User: The target is a His/Gly/Thr/Pro-type tRNA ligase C-terminal domain-containing protein from Gammaproteobacteria.

Target sequence: GSMERFIGILIENFAGHFPFWFAPKQVVICPITSEADDYGLEVLAACRKAGLRADADLRNEKISYKVREHSLGKVPVILAVGKKE

Starting nanobody, numbered sequentially: QVQLVESGGGLVQAGDSLRVSCAGSGFKFGLRAMGWFRQAPGKEREFVASISDDGNTDYADSVRGRFTISRDNAESMMYLQMNSLKPEDTAVYYCAASQIVRGNLDPEENYKYWGQGTQVTVSS

Modelled complex:
């Protein structure tokens, strides 16, 4: 489906990106609200099935705070997701 | 809305076994790491056991070898089989759904949703 196609495009776009391939955590999924937690976890599962080192940040924090924190942690891909496409 | 409902608590004698259950609704149960915590009167709530989304388990030292956590994702259920119960196991037992998928599932601050608790009382 569309999620699997998106993840494939992500992998292709980072094929030559050395900081991405060496990162202990390559992708972090950040739901914008708690209503997006389930979708975020589905995206996480798809990323892991594709072989990526991925995690999700389901904390009740503002999305801007979560994005900034993971950016400071040098996570190369941070995906902010809503509950609906 | 997310709900966690514990059941199966009761009064038992030392040495007995008891199984408590947790029913989850309002979220995709199989995608969450889950845990059991307990709180004895006058004490802080403490970690008992955890189970990741893929079934990896961990236990507090005080219950290792006596308690078994399990899950049935098809039924959105988590269980705690408690064998060789001792009076010091007397507590309210809470199920919880994590806000992390992997990593350290012991700290209660890594859990987002909590049930109301079920009382387990072990008499001598």
């Amino acid at each position: 489906g569309s999620m699997e196609r998106f993840i494939g495009i992500l992998i292709e776009n980072f094929a030559g990106h050395f900081p991405f391939w060496f990162a202990p955590k390559q992708v972090v999924i950040c739901p914008i609200t708690s209503e997006a937690d389930d979708y975020g976890l589905e995206v996480l599962a798809a990323c892991r099935k594709a072989g990526l080192r991925a995690d999700a940040d389901l904390r009740n924090e503002k999305i801007s705070y979560k994005v900034r924190e993971h950016s400071l942690g040098k996570v190369p891909v941070i995906l902010a997701v809503g509950k609906k496409e | 809305q997310v709900q966690l409902v514990e059941s199966g608590g009761g009064l038992v004698q030392a040495g007995d076994s008891l199984r408590v259950s947790c029913a989850g609704s309002g979220f995709k149960f199989g995608l969450r790491a889950m845990g059991w915590f307990r709180q004895a009167p006058g004490k802080e709530r403490e970690f008992v056991a955890s189970i990741s989304d893929d079934g990896n388990t961990d236990y507090a030292d005080s219950v290792r070898g006596r308690f078994t956590i399990s899950r049935d994702n098809a039924e959105s259920m988590m269980y705690l089989q408690m064998n060789s119960l001792k009076p010091e196991d007397t507590a309210v037992y809470y199920c919880a759904a994590s806000q992390i998928v992997r990593g350290n599932l012991d700290p209660e601050e890594n859990y987002k949703y909590w049930g109301q608790g079920t009382q387990v009382t072990v008499s001598s």

Expert: All structures and binding changes here are computational predictions, not experimental observations.

User: The nanobody's F27, in CDR1, only grazes the target's D38. What does F27->N do?

Expert: It is predicted to diminish binding. The model finds no reliable pose for this mutant, so contacts cannot explain why. The starting design remains the incumbent, the best so far.

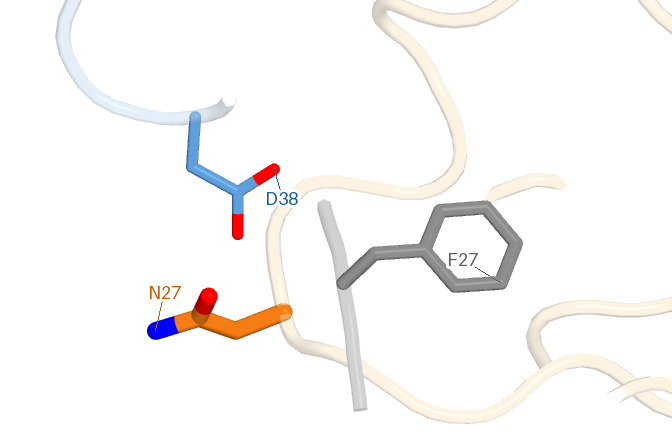
F27->N overlaid on the earlier pose near the target's D38, with the old side chain gray, the new one orange and target residues blue. Each close-up shows one of several predicted models, with close polar atoms joined by dashes; a bond that most other predictions lack is treated as absent in the text.

User: L31 in CDR1 rests against the target's L41 and E42. How about L31->I?

Expert: Predicted binding diminishes, and L31 stays. The pose is uncertain, though branching closer to the backbone may fit this spot poorly.

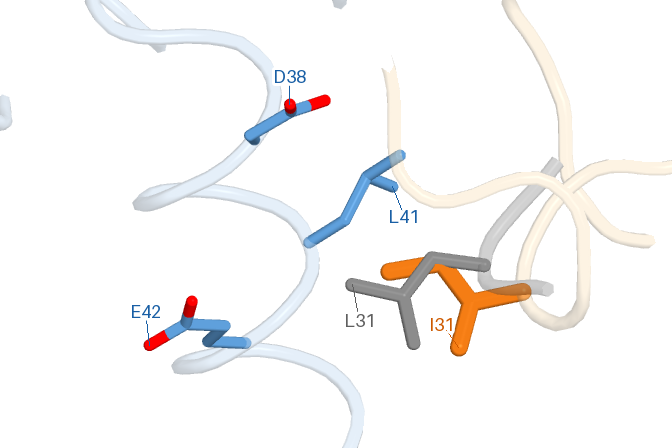
L31->I beside the target's D38, L41 and E42.

User: In CDR3, Q99 lies against the target's L58 and R59. And Q99->A?

Expert: This is predicted to boost binding, making it the new incumbent. A99 still touches R59 and forms a backbone-to-backbone hydrogen bond with L58. A smaller side chain probably lets the two backbones approach.

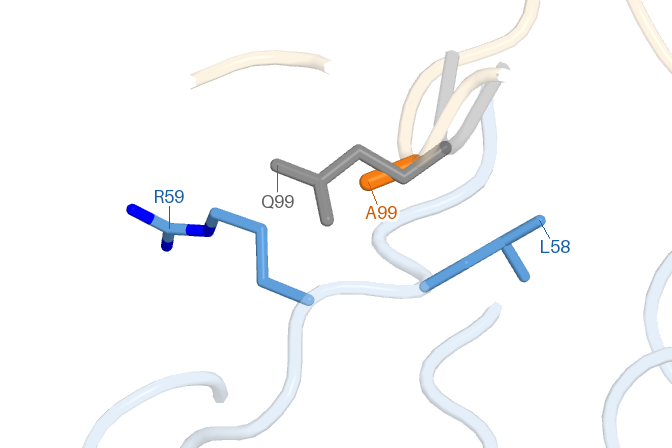
Q99->A with the target's L58 and R59.

User: What about K28->H, R32->Y and D53->E together? In CDR1, K28 touches the target's D38 and E42, with a backbone hydrogen bond to the first and a salt bridge to the second. R32 pairs with the target's D37 and touches L58, while D53 in CDR2 has no stable contact.

Expert: The trio is predicted to diminish binding and is dropped. No dependable pose emerges. Removing two salt bridges may hurt, but no single mutation can be blamed.

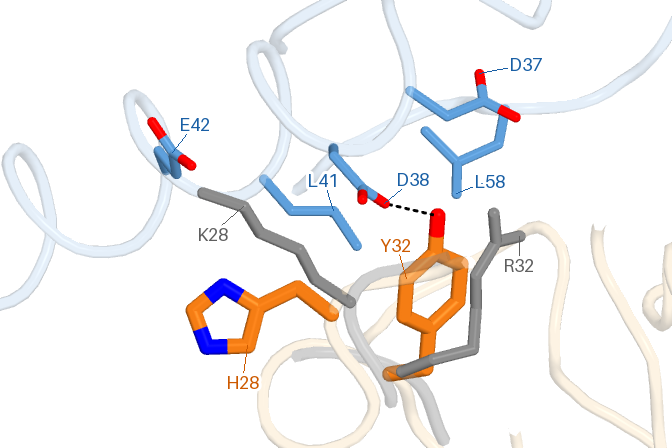
R32->Y and K28->H near the target's D37, D38, L41, E42 and L58.

User: And D53->E alone, at that unengaged position?

Expert: Predicted binding is essentially unchanged, so D53 stays. The longer glutamate reaches the target's R48, but an exposed salt bridge may barely repay the cost of shedding water.

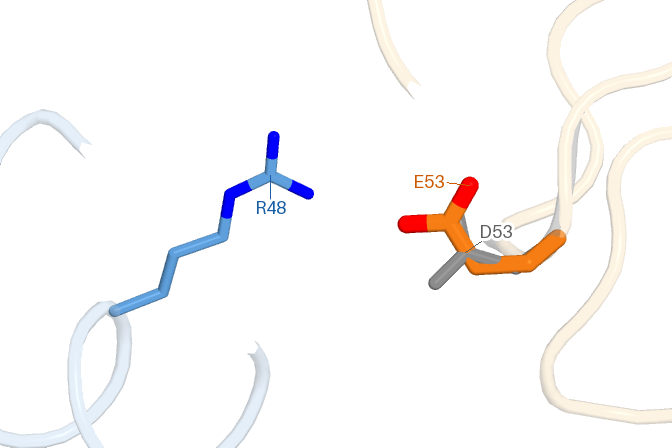
D53->E and the target's R48.

User: K112 in CDR3 forms a salt bridge with the target's D37, hydrogen-bonds to S34 and the L58 backbone, and touches N60. What happens with K112->P?

Expert: The model predicts sharply diminished binding, with no trustworthy pose, and K112 is kept. Proline cannot supply lysine's charge or hydrogen bonds, and it may also distort the loop.

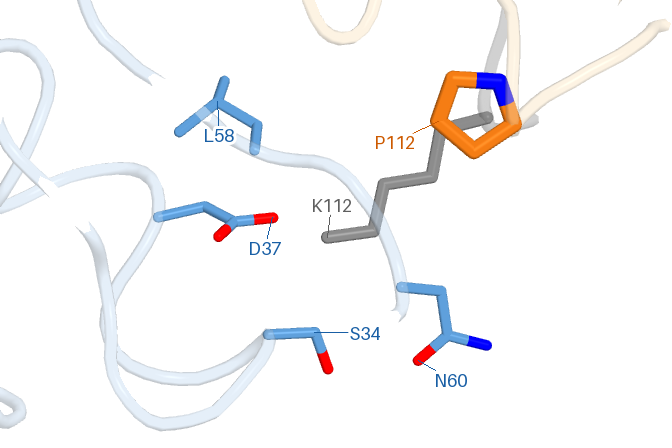
K112->P among the target's S34, D37, L58 and N60.

User: V101 in CDR3 sits against the target's L44. How does V101->L fare?

Expert: It is predicted to diminish binding and is set aside. The pose is too uncertain to show why, but extra hydrocarbon alone does not seem to help.

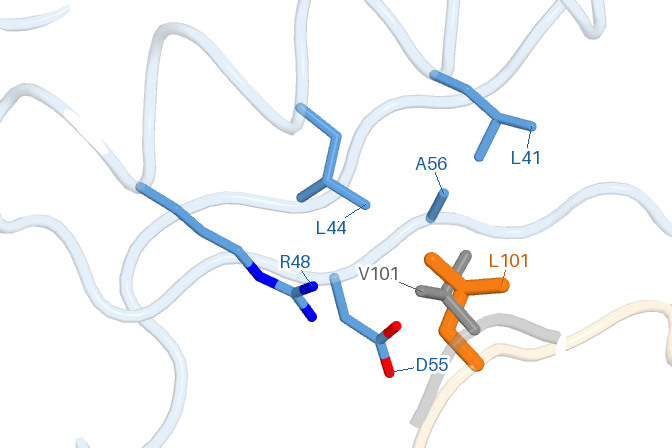
V101->L near the target's L41, L44, R48, D55 and A56.

User: Suppose F27->N, K28->H and V101->Q are combined. On the target, F27 skims D38, K28 engages D38 and E42, and V101 touches L44.

Expert: Together they are predicted to boost binding greatly, and this mutant becomes the incumbent. N27 hydrogen-bonds to the target's D38. H28 bonds to that residue's backbone and nestles against D38, L41 and E42. Q101 lies against L44 and A56 and bonds to the A56 backbone. Meanwhile, the nanobody's R32 switches its salt bridge from D37 to D38 and leaves L58, which A99 now packs against.

The added hydrogen bonds plausibly secure both loops, though the credit belongs to the set. F27->N was unfavorable alone, so context seems to matter.

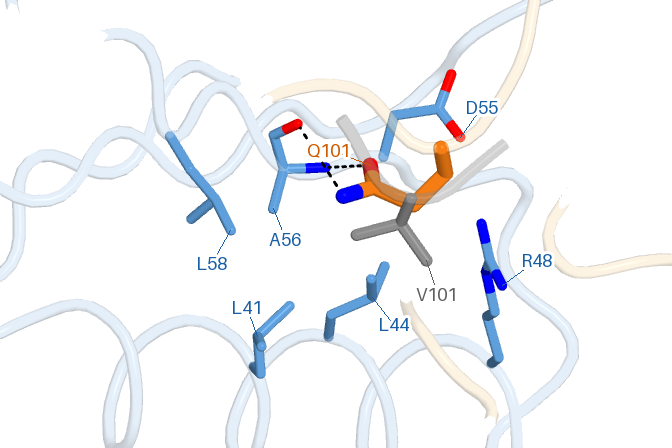
V101->Q with the target's L41, L44, R48, D55, A56 and L58.

User: In this incumbent, D53 forms a salt bridge with the target's R48. What does D53->E do here?

Expert: Here it is predicted to diminish binding greatly, so aspartate stays. E53 keeps the bridge, and the contacts do not explain the drop. Perhaps extra length, harmless before, becomes a strain once aspartate can reach.

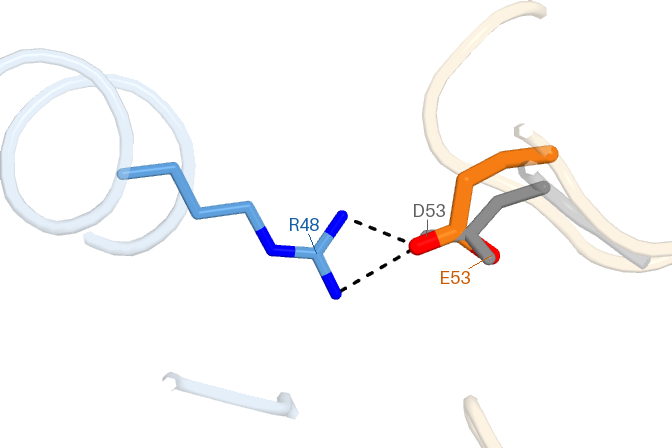
D53->E beside the target's R48.

User: R32 now pairs with the target's D38. What about R32->Y by itself?

Expert: A boost in binding is predicted, giving a new incumbent. Y32 packs against the target's L41 and L58, while D38 gains a backbone hydrogen bond from the nanobody's Q1 and closer contact with N27. Covering two leucines with a ring is probably worth more than the salt bridge.

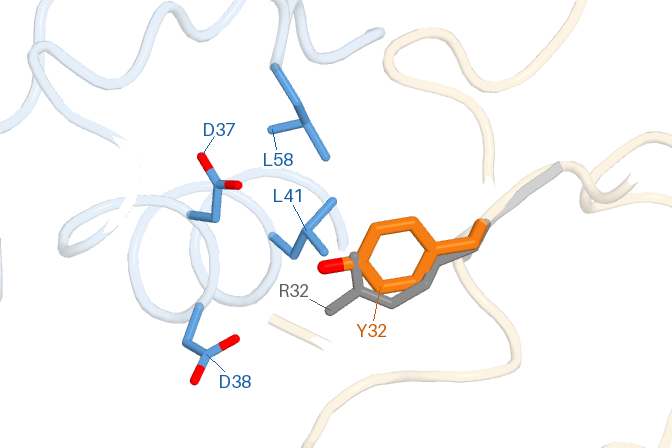
R32->Y near the target's D37, D38, L41 and L58.

User: How do Y32->H, S98->L and R102->T do together? Y32 covers the target's L41 and L58. In CDR3, S98 brushes L58, and R102 sits near the target's like-charged R48.

Expert: They are predicted to diminish binding severely, and none is kept. H32 hardly reaches the leucines, L98 finds no lasting partner, and T102 only skims the target's K25 and D55. Q101 also loses its L44 packing and its bond to A56. The hydrophobic center seems to loosen, but the individual effects cannot be separated.

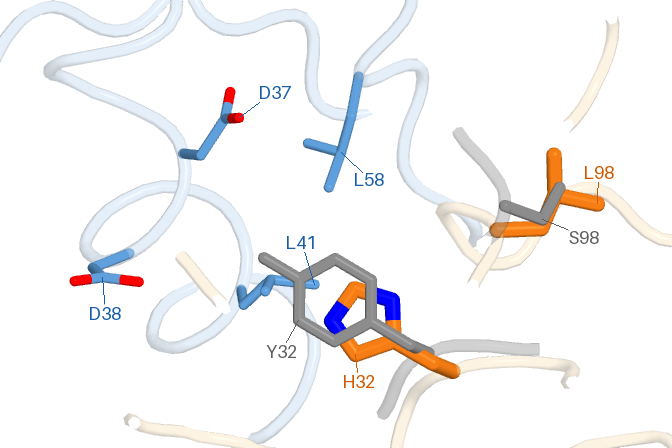
Y32->H and S98->L near the target's D37, D38, L41 and L58.

User: A99 touches the target's L58 and R59 and bonds to the L58 backbone. And A99->F?

Expert: Binding is predicted to diminish, so A99 remains. F99 makes the same contacts, leaving the cause unclear. Since alanine also outperforms glutamine, bulk may be a burden here.

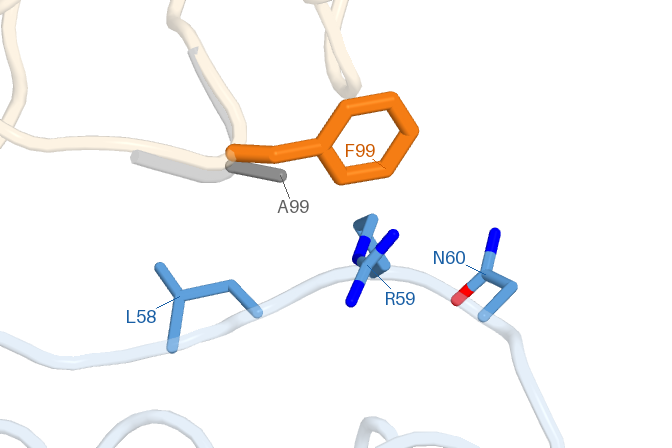
A99->F with the target's L58, R59 and N60.

User: Q101 contacts the target's L44 and A56 and hydrogen-bonds to the A56 backbone. What comes of Q101->F?

Expert: Greatly diminished binding is predicted, and Q101 stays. The ring touches the target's L41, L44, A56 and L58, and the nanobody's Q1, I100 and R102 gain contacts, but the bond to A56 disappears. That bond likely matters more than wider packing.

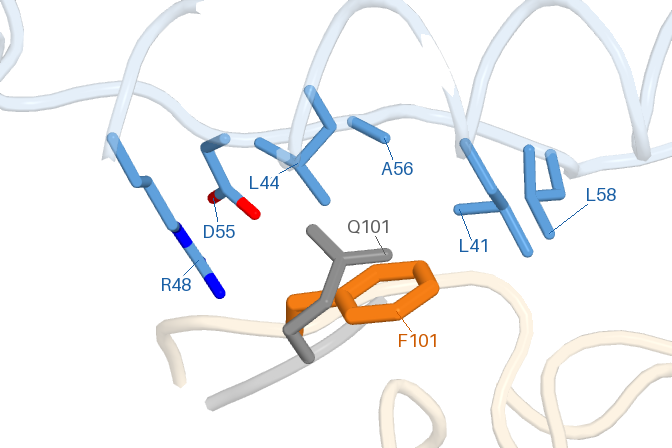
Q101->F among the target's L41, L44, R48, D55, A56 and L58.

User: L31 now touches just the target's L41. What about L31->F?

Expert: The mutation is predicted to diminish binding and is not adopted. F31 extends to the target's L44 and A45 as well, but a rigid ring may sit awkwardly against this helix.

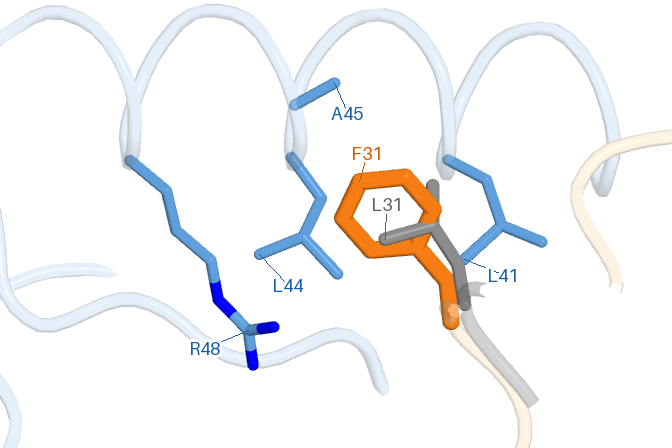
L31->F beside the target's L41, L44, A45 and R48.

User: And L31->M, at that same contact with the target's L41?

Expert: Predicted binding hardly moves, so the incumbent stands. M31 reaches L41, L44 and A45, while the nanobody's H28 loses its packing on E42. Flexible methionine may adapt where isoleucine and phenylalanine cannot, with gains and losses cancelling.

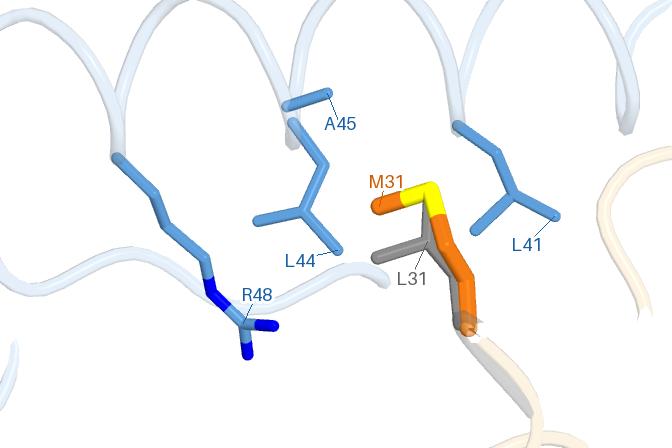
L31->M beside the target's L41, L44, A45 and R48.

User: R102 still lies near the target's positively charged R48. What does R102->Y do?

Expert: It is predicted to diminish binding, and R102 is retained. Y102 touches and hydrogen-bonds to the target's D55, and the like-charge pairing is gone, so the contacts do not account for the loss.

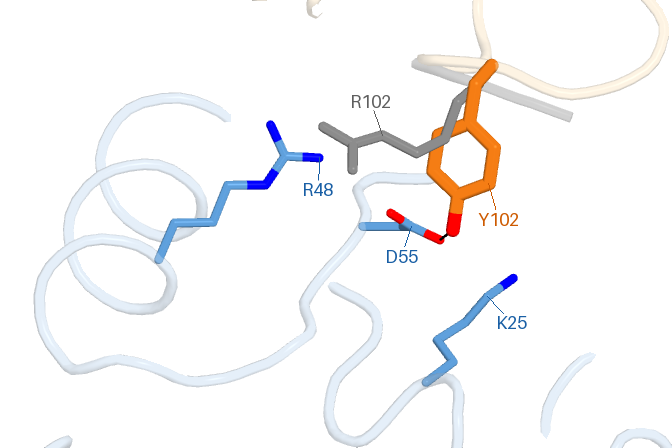
R102->Y near the target's K25, R48 and D55.

User: N27 touches and hydrogen-bonds to the target's D38. How about N27->F?

Expert: This reversal is predicted to diminish binding steeply, so N27 stays. F27 holds no steady contact, the nanobody's Q1 and H28 lose their bonds to D38, and H28 slips off L41. In this background, asparagine appears to support the whole network around D38.

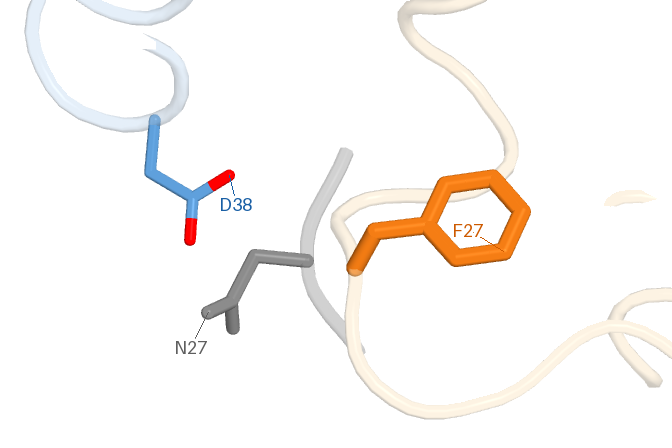
N27->F and the target's D38.

User: Which design is best overall, and what does this target want?

Expert: The best carries F27->N, K28->H, R32->Y, Q99->A and V101->Q. It has a confidently modelled interface and is predicted to bind far better than the start.

Its sequence: QVQLVESGGGLVQAGDSLRVSCAGSGNHFGLYAMGWFRQAPGKEREFVASISDDGNTDYADSVRGRFTISRDNAESMMYLQMNSLKPEDTAVYYCAASAIQRGNLDPEENYKYWGQGTQVTVSS

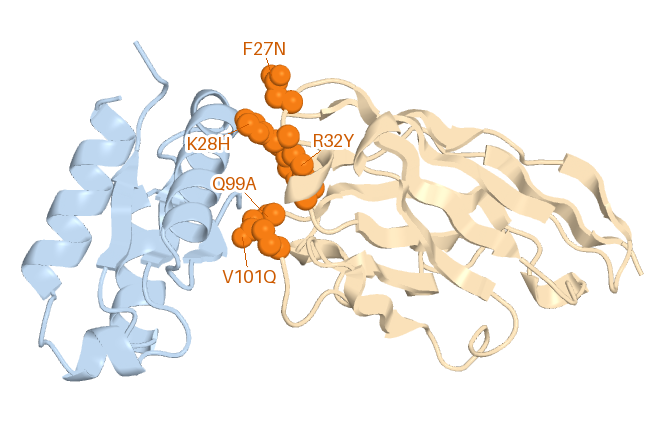
The whole final complex, with the target pale blue, the nanobody pale orange and side chains that differ from the start as orange spheres.

The predictions favor hydrophobic cover for the target's L41 and L58, surrounded by well-placed hydrogen bonds. On the nanobody, that means tyrosine at 32 and leucine or methionine at 31. Polar N27, H28 and Q101, favored as a set, engage the target's D38 and the A56 backbone. Small A99 suits the backbone pairing with the target's L58, and lysine at 112 links its S34, D37, L58 and N60. Short, acidic D53 meets the target's R48, and arginine is preferred to tyrosine at 102 despite the nearby like charge.

The predictions disfavor proline at 112, glutamate at 53 once aspartate reaches its partner, isoleucine at 31, and phenylalanine at 31, 99, 101 or, in the final setting, 27. Extra contacts alone are a poor guide here, especially when they cost a hydrogen bond to the target's backbone.